Sequence changes in a minibinder directed at a minor tail protein

The surface of the minor tail protein covered in this work comprised several β-strands, a short helical stretch and the surrounding loops. The binder was a 63-residue miniprotein. All structures and binding effects reported here were predicted by computation, and none is an experimental observation.

Target sequence: MAVTAGIYPKMFESALLEEIKLDTDTVKVMLCTSASNAYSGRNTVKYKADVTNEVTGTGYTAGGVTLSGTRISSATGAVYTFDFSTDPVWTTSTITARYAVFYDDTPTNKPLLVWWDFGQDEISSSGNFTLTLSASGIFTLTAS

Starting binder sequence: SPAIEPPRPGESLLAVIDRALRRYGALIARYGDDAYNYVLIDEETDEDGRPWLVIRFHRPDDR

Backbone model:
């Protein structure tokens, strides 16, 4: 089952209103169960609090984990990458999750950025639950 | 002007990302569904099955 992903459309509203500052802000990722509106509400939700059914379980703390590092790489030309150098992981966890939700933790309202849909429930049992980020990052910006 | 303006003096590359997102937020607010003429979001999958997203900023005709 392939993981699919998208940008929350309201992220662009948050950017327009200068609510997000990816050069300085802390970004977190939380996990949500299959009952969540993380995907089904994707066109309307704007903030972390709009998303329902965050995961609970051993090894998981509400709010998820902080992404480590932020980098930009520009390979020849105008390609700009939003990425983090360390994959998020929940160690020694027993959890079941369907979605991952990336959000900006620095603003009080915690604007949403990106969703992942694993396509099925993913389960850890006293083990690591790891989100493996692409070598190309979470998203890239390019001029065409 | 370029669809993504390069760094200004003293500006970080991350600040370029923030400016580009803000500009395209304005295009979306102005044009609604027609904003796809200026920004496209594609999902890509790497060789290991991991997704990443590509935000493609078209330089609109200046018409």
């Amino acid at each position: 089952m392939a993981v699919t992903a998208g940008i929350y459309p309201k992220m662009f509203e948050s950017a327009l209103l200068e609510e997000i500052k990816l050069d300085t802000d802390t970004v977190k990722v939380m996990l949500c169960t299959s009952a969540s509106n993380a995907y089904s509400g994707r066109n309307t939700v704007k903030y972390k609090a709009d998303v329902t059914n965050e995961v609970t379980g051993t090894g998981y703390t509400a709010g998820g984990v902080t992404l480590s590092g932020t980098r930009i790489s520009s390979a020849t030309g105008a390609v700009y990458t939003f990425d983090f150098s360390t994959d998020p992981v929940w160690t020694t966890s027993t959890i079941t999750a369907r979605y991952a939700v990336f959000y900006d933790d620095t603003p009080t309202n915690k604007p949403l950025l990106v969703w992942w849909d694993f396509g099925q429930d993913e389960i850890s049992s006293s083990g690591n639950f790891t989100l493996t980020l692409s070598a190309s990052g979470i998203f890239t910006l390019t001029a065409s | 002007s370029p669809a993504i303006e390069p760094p200004r003096p003293g500006e970080s590359l991350l600040a370029v990302i923030d400016r580009a997102l803000r500009r395209y937020g304005a295009l979306i607010a102005r044009y609604g569904d027609d904003a796809y003429n200026y920004v496209l979001i594609d999902e890509e999958t790497d060789e290991d099955g991991r997704p990443w997203l590509v935000i493609r900023f078209h330089r609109p005709d200046d018409r």

Each round altered the best design so far, termed the baseline, and was compared with it. The starting design could not be placed reliably on the target.

In round 1, the variant combining Ile4 to Thr, in a binder loop, with Ile41 to Met, in the first strand, was predicted to bind worse. The changes made one site polar and the other more flexible. Without a dependable pose for either design, contacts offered no explanation, and neither change could be singled out.

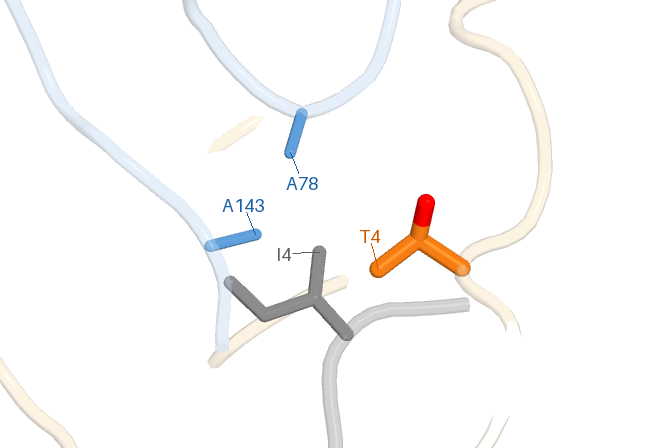
Ile4 to Thr near target Ala78 and Ala143, with the old binder overlaid on the new pose (old side chain gray, new orange, target residues blue). In every panel, a dashed line is a polar contact in that particular model; some don't hold up in repeat predictions, and the text doesn't count them.

Round 2 changed His58 to Phe in a binder loop, and the prediction was again weaker binding. A polar ring became a hydrophobic one, but the binder's placement stayed uncertain, leaving the cause unresolved.

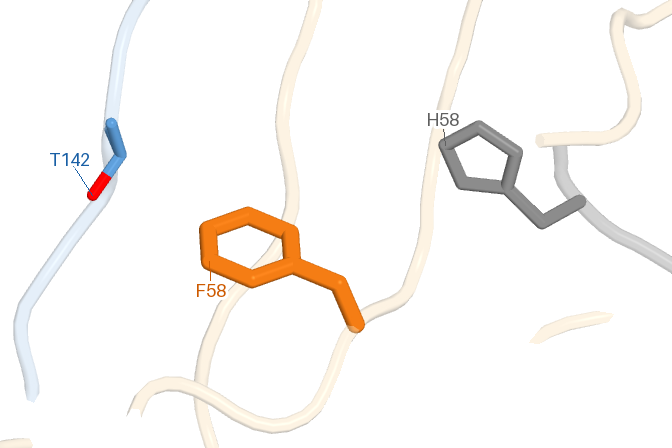
His58 to Phe near target Thr142, with the old binder overlaid on the new pose.

According to the structural model, Pro7 to Tyr in round 3 decreased binding. Losing proline may have loosened this binder loop, although there were no trustworthy contacts to examine.

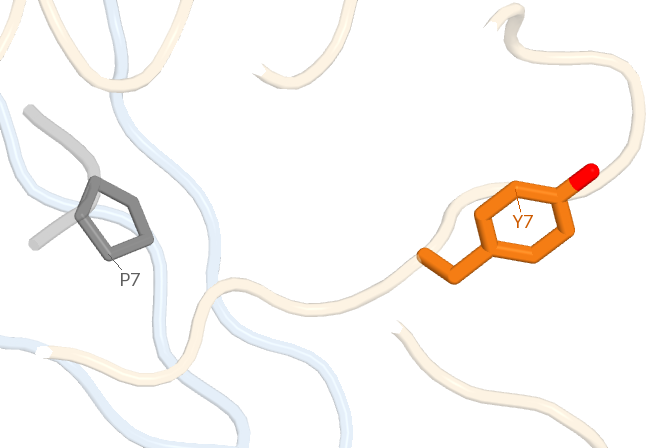
Pro7 to Tyr, with the old binder overlaid on the new pose and no target residue close enough to draw.

In round 4, computed ranking placed Ile17 to Lys below the baseline. Neither design had a well-defined pose, but putting a charge at this hydrophobic position in the binder's first helix plausibly disturbed packing.

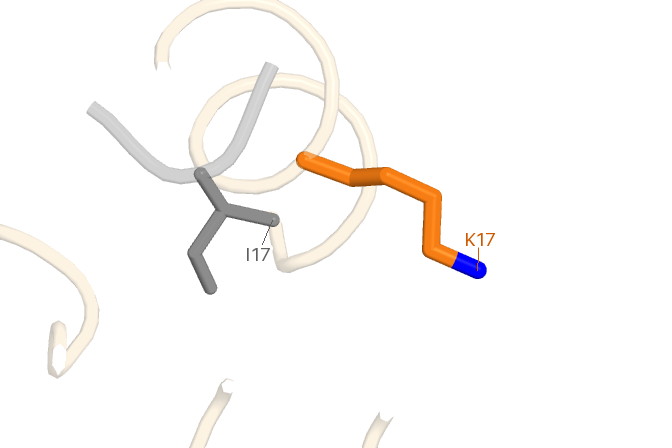
Ile17 to Lys, with the old binder overlaid on the new pose and no target residue within drawing range.

Round 5 evaluated Leu21 to Ile in the same helix, and the resulting binder was expected to be about as tight as the baseline. The exchange preserved size and hydrophobicity, and placement remained uncertain. The starting design was still the baseline.

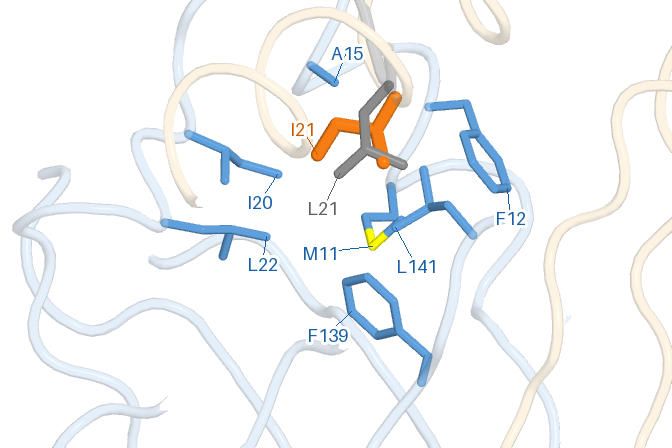
Leu21 to Ile among target Met11, Phe12, Phe139 and Leu141.

In round 6, the variant combining Trp52 to Tyr and Leu53 to Asn, in the binder's second strand, was predicted to bind better, and both changes were kept. A credible pose emerged, with binder Tyr52 resting against target Ser134, Ser136 and Thr140. Binder Asn53 lay against target Gly6 and Ile7 and hydrogen-bonded to the backbone of target Ala5 and Gly6, while its main chain paired with target Ile138 and Thr140. An amide can satisfy backbone groups as leucine cannot, which may have fixed the strand in place, but neither change was tested alone.

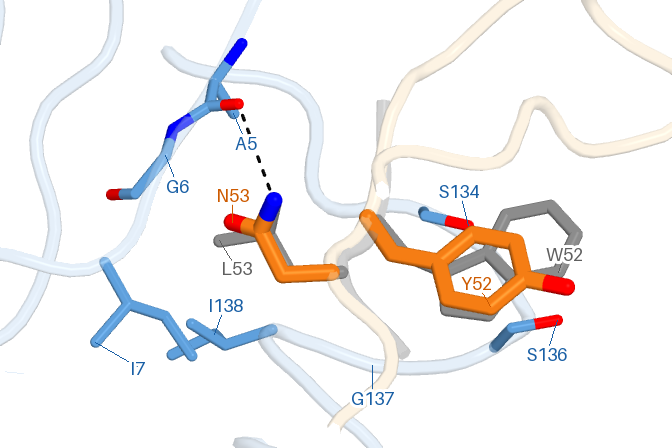
Trp52 to Tyr and Leu53 to Asn beside target Ala5, Gly6, Ile7, Ser134, Ser136 and Ile138.

Round 7 changed Gly25 to Tyr in the binder's first helix, and the prediction was far weaker binding. The glycine had only grazed target Phe12 and Leu16, and with tyrosine the pose became unreliable. This close approach to the target helix probably left no room for a ring.

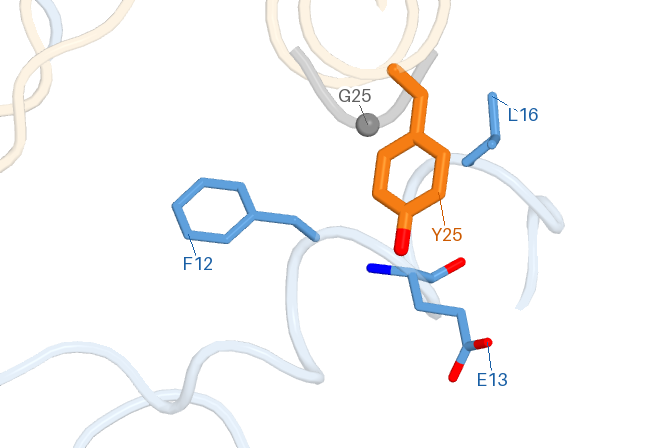
Gly25 to Tyr beside target Phe12, Glu13 and Leu16.

According to the model, Phe57 to Thr in round 8 greatly decreased binding. Binder Phe57, in the second strand, had formed main-chain hydrogen bonds with target Thr142 and Ser144, whereas the variant could not be positioned with confidence. Threonine has the same backbone groups, so the large side chain presumably helped hold that pairing in place.

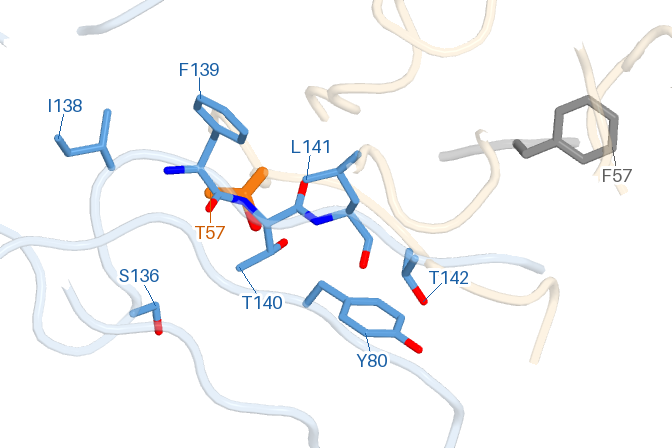
Phe57 to Thr, overlaid on the earlier pose, near target Tyr80, Phe139, Leu141 and Thr142.

In round 9, computed ranking placed Arg50 to Asn above the baseline, and the change was retained. Both residues, in the binder's second strand, lay against target Thr132 and Ser134, so the contacts did not explain the gain. A short neutral amide may have suited these small hydroxyl-bearing residues better than a long charged chain.

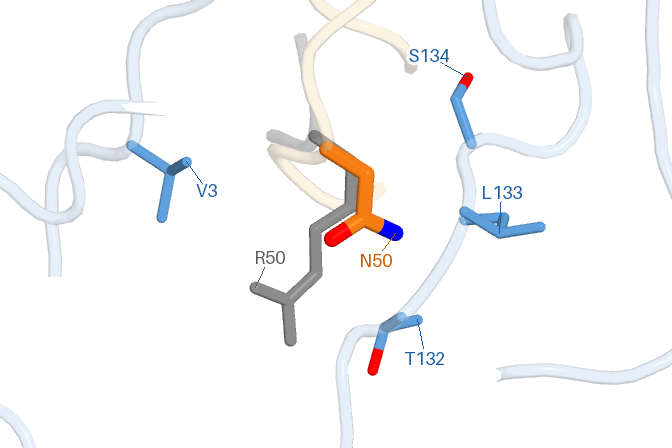
Arg50 to Asn beside target Val3, Thr132, Leu133 and Ser134.

Round 10 evaluated Phe57 to Tyr, which gave a predicted tighter binder and was carried forward. In the baseline, Phe57 contacted target Leu141 and paired with the backbone of target Thr142 and Ser144, while Tyr57 merely brushed the latter two. Binder Tyr24 gained contact with target Leu141, but binder Ile4 lost target Thr142 and binder Asn53 lost its hydrogen bond to target Gly6. The aromatic ring was preserved, but these shifts did not readily account for an improvement.

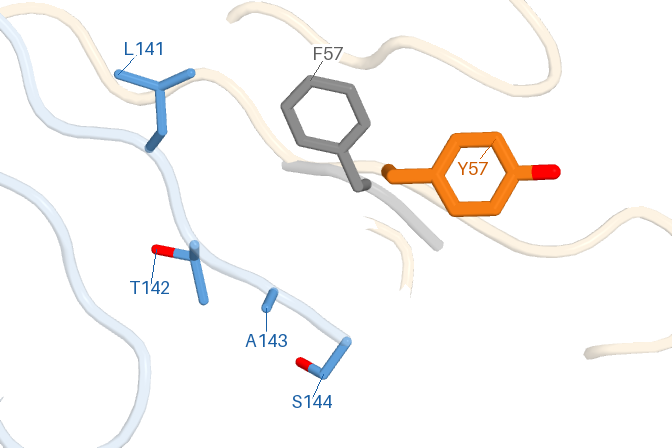
Phe57 to Tyr beside target Leu141, Thr142, Ala143 and Ser144.

In round 11, the Tyr24 to Thr variant was predicted to bind better and became the baseline. In the binder's first helix, tyrosine had touched target Phe12 and Leu141, and threonine kept only Phe12. Binder Leu21 gained contact with target Phe139 as binder Ile55 lost it, and binder Asn53 settled against target Ala5. The smaller side chain may have let the helix seat more comfortably on the hydrophobic patch.

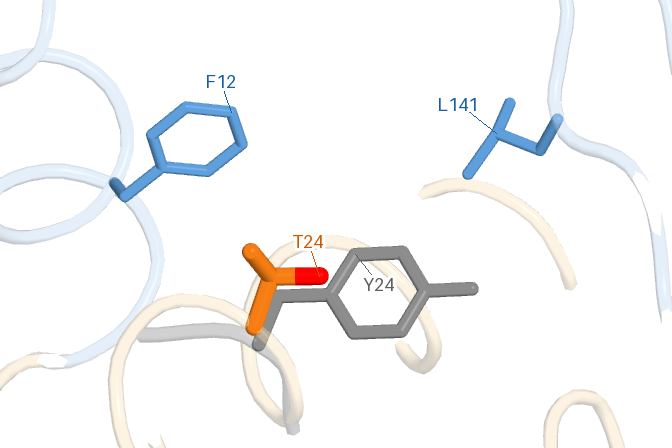
Tyr24 to Thr beside target Phe12 and Leu141.

Round 12 changed Arg56 to Ala in the binder's second strand, and here the prediction was much weaker binding. Arginine had leaned on target Thr142, and the alanine variant had no dependable pose. The long side chain may have supported the paired strands or the binder's own fold, since that contact alone hardly explained so large a loss.

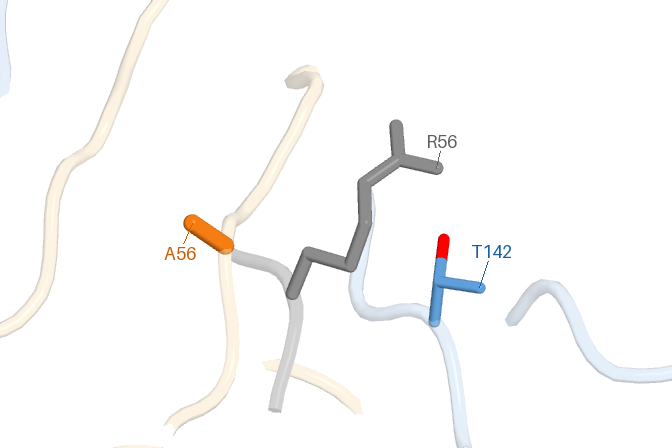
Arg56 to Ala, overlaid on the earlier pose, beside target Thr142.

According to the structural model, Leu21 to Tyr in round 13 sharply decreased binding. Binder Leu21 had nestled against target Met11 and Phe139, and with tyrosine the placement became uncertain. The site probably accommodated a medium aliphatic group but not a larger, polar-tipped ring. This agreed with the neutral result for isoleucine, although that came before any pose was established.

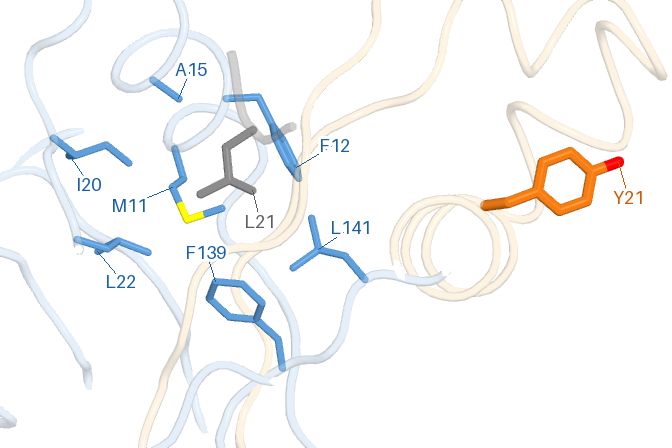
Leu21 to Tyr, overlaid on the earlier pose, among target Met11, Phe12, Phe139 and Leu141.

In round 14, computed ranking placed Leu13 to Arg, in the binder's first helix, above the baseline, and it was adopted. Leucine had contacted target Ser73, Ser74, Ala75 and Tyr80. Arginine stayed against Ser74 and Tyr80 and added hydrogen bonds to target Ser74 and the backbone of target Thr76, Gly77 and Val79. Its guanidinium group likely suited the exposed carbonyls of this loop. Binder Asn53 also regained its bond to target Gly6.

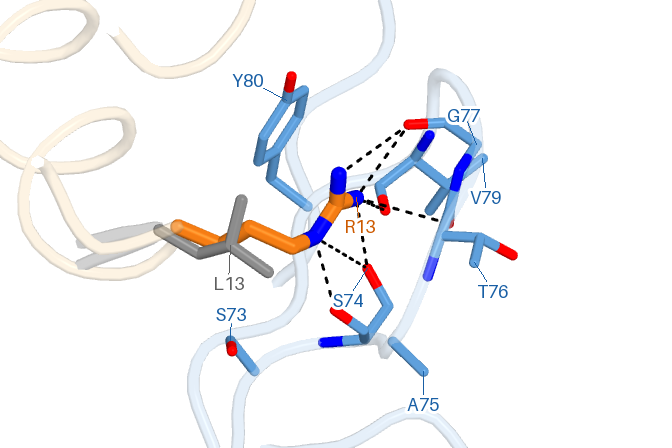
Leu13 to Arg beside target Ser74, Thr76, Gly77, Val79 and Tyr80.

Round 15 evaluated Leu40 to Thr in the binder's first strand, and the result, modelled as a tighter binder, was kept. Neither residue touched the target consistently, so the effect was probably indirect, perhaps through threonine's preference for strands. Binder Glu43 moved from target Thr4 to Ala5 and Trp115, and binder Pro51 reached target Trp116. Packing was lost between binder Ile4 and target Ala143, and between binder Arg13 and target Ser74.

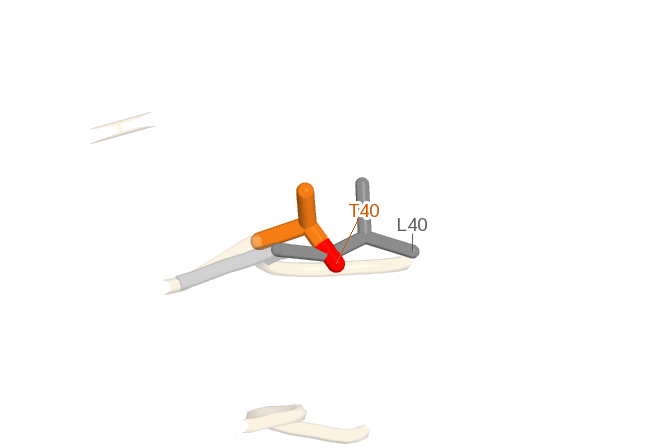
Leu40 to Thr, with no target residue close enough to draw.

In round 16, the Pro7 to Ala variant was predicted to bind worse. Both residues made only glancing contact with target Tyr80. Binder Glu43 traded its packing against target Ala5 and Trp115 for Thr4 and a hydrogen bond to the Ala5 backbone. Binder Asp46 gained contact with target Ser134, and binder Asn53 lost its bond to the backbone of target Ile7. As tyrosine had also fared worse here, proline's rigidity may have mattered to the loop.

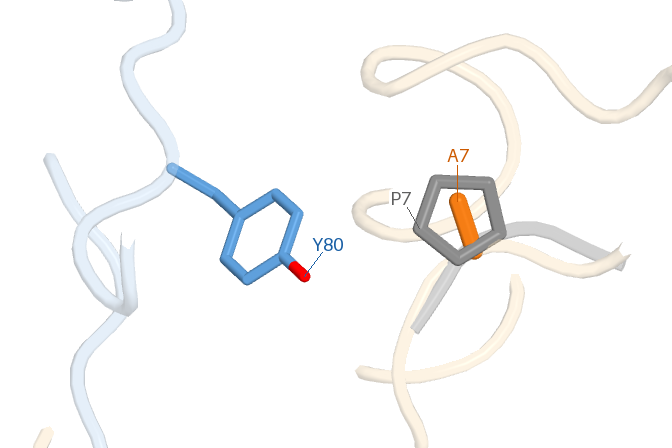
Pro7 to Ala near target Tyr80.

Round 17 combined Asp18 to Ala, in the binder's first helix, with Tyr57 to Ile, in its second strand, and the prediction was far weaker binding. Asp18 had contacted target Lys21 and Leu22 and hydrogen-bonded to the backbone of target Leu22 and Asp23, despite the latter's like charge. Alanine made no lasting contact. Ile57 kept the main-chain pairing with target Thr142 and Ser144 that Tyr57 showed in this baseline, but lost its contact with target Leu141. Contacts of binder Ile4 and Arg13 also shifted. Either change, or both, could have caused the loss.

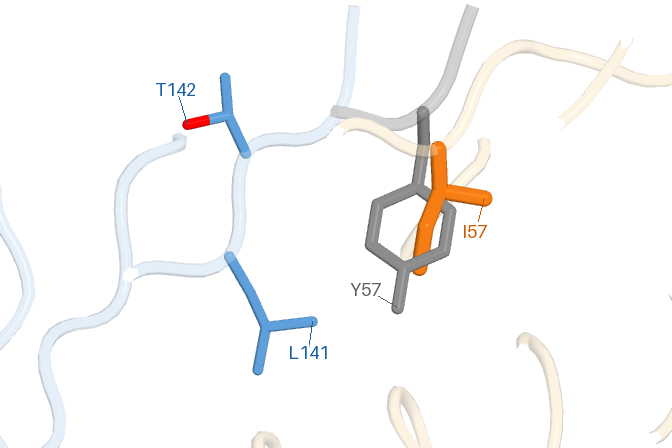
Tyr57 to Ile beside target Leu141 and Thr142.

The best design was that of round 15, carrying Leu13 to Arg, Tyr24 to Thr, Leu40 to Thr, Arg50 to Asn, Trp52 to Tyr, Leu53 to Asn and Phe57 to Tyr. It was predicted to bind far better than the start, with a confidently modelled interface.

Final binder sequence: SPAIEPPRPGESRLAVIDRALRRTGALIARYGDDAYNYVTIDEETDEDGNPYNVIRYHRPDDR

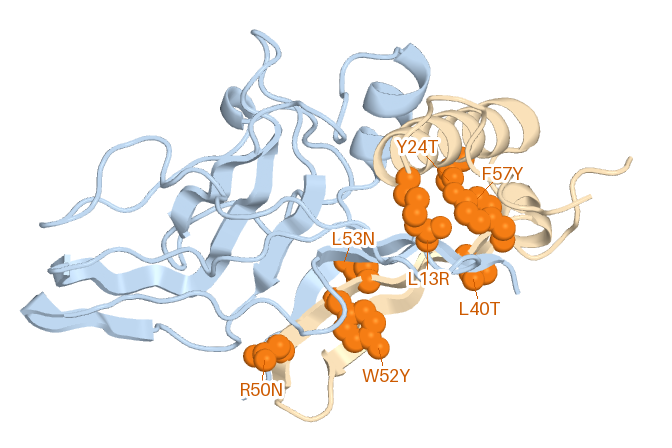
The final complex, with the target pale blue, the binder pale orange and side chains differing from the start as orange spheres.

Overall, the predictions favored a binder strand pairing with the target backbone from Ile138 to Ser144 through binder positions 53, 55 and 57. The preferred strand carried an amide at 53 reaching the backbone of target Ala5 and Ile7 (introduced together with Tyr52), a hydrophobic residue at 55 and an aromatic ring at 57, along with Asn50 and Arg56. Beside it, a helix covered the hydrophobic patch around target Phe12, Phe139 and Leu141, using aliphatic residues at binder positions 17 and 21 and small ones at 24 and 25. At the margins, binder Arg13 and Asp18 hydrogen-bonded to target loop backbone, although the contribution of Asp18 was not isolated. Binder Pro7 and Thr40 appeared to help indirectly. The predictions argued against bulky rings at binder positions 21, 24 and 25, lysine at 17, replacement of Pro7, and shortening of the side chains at 56 or 57.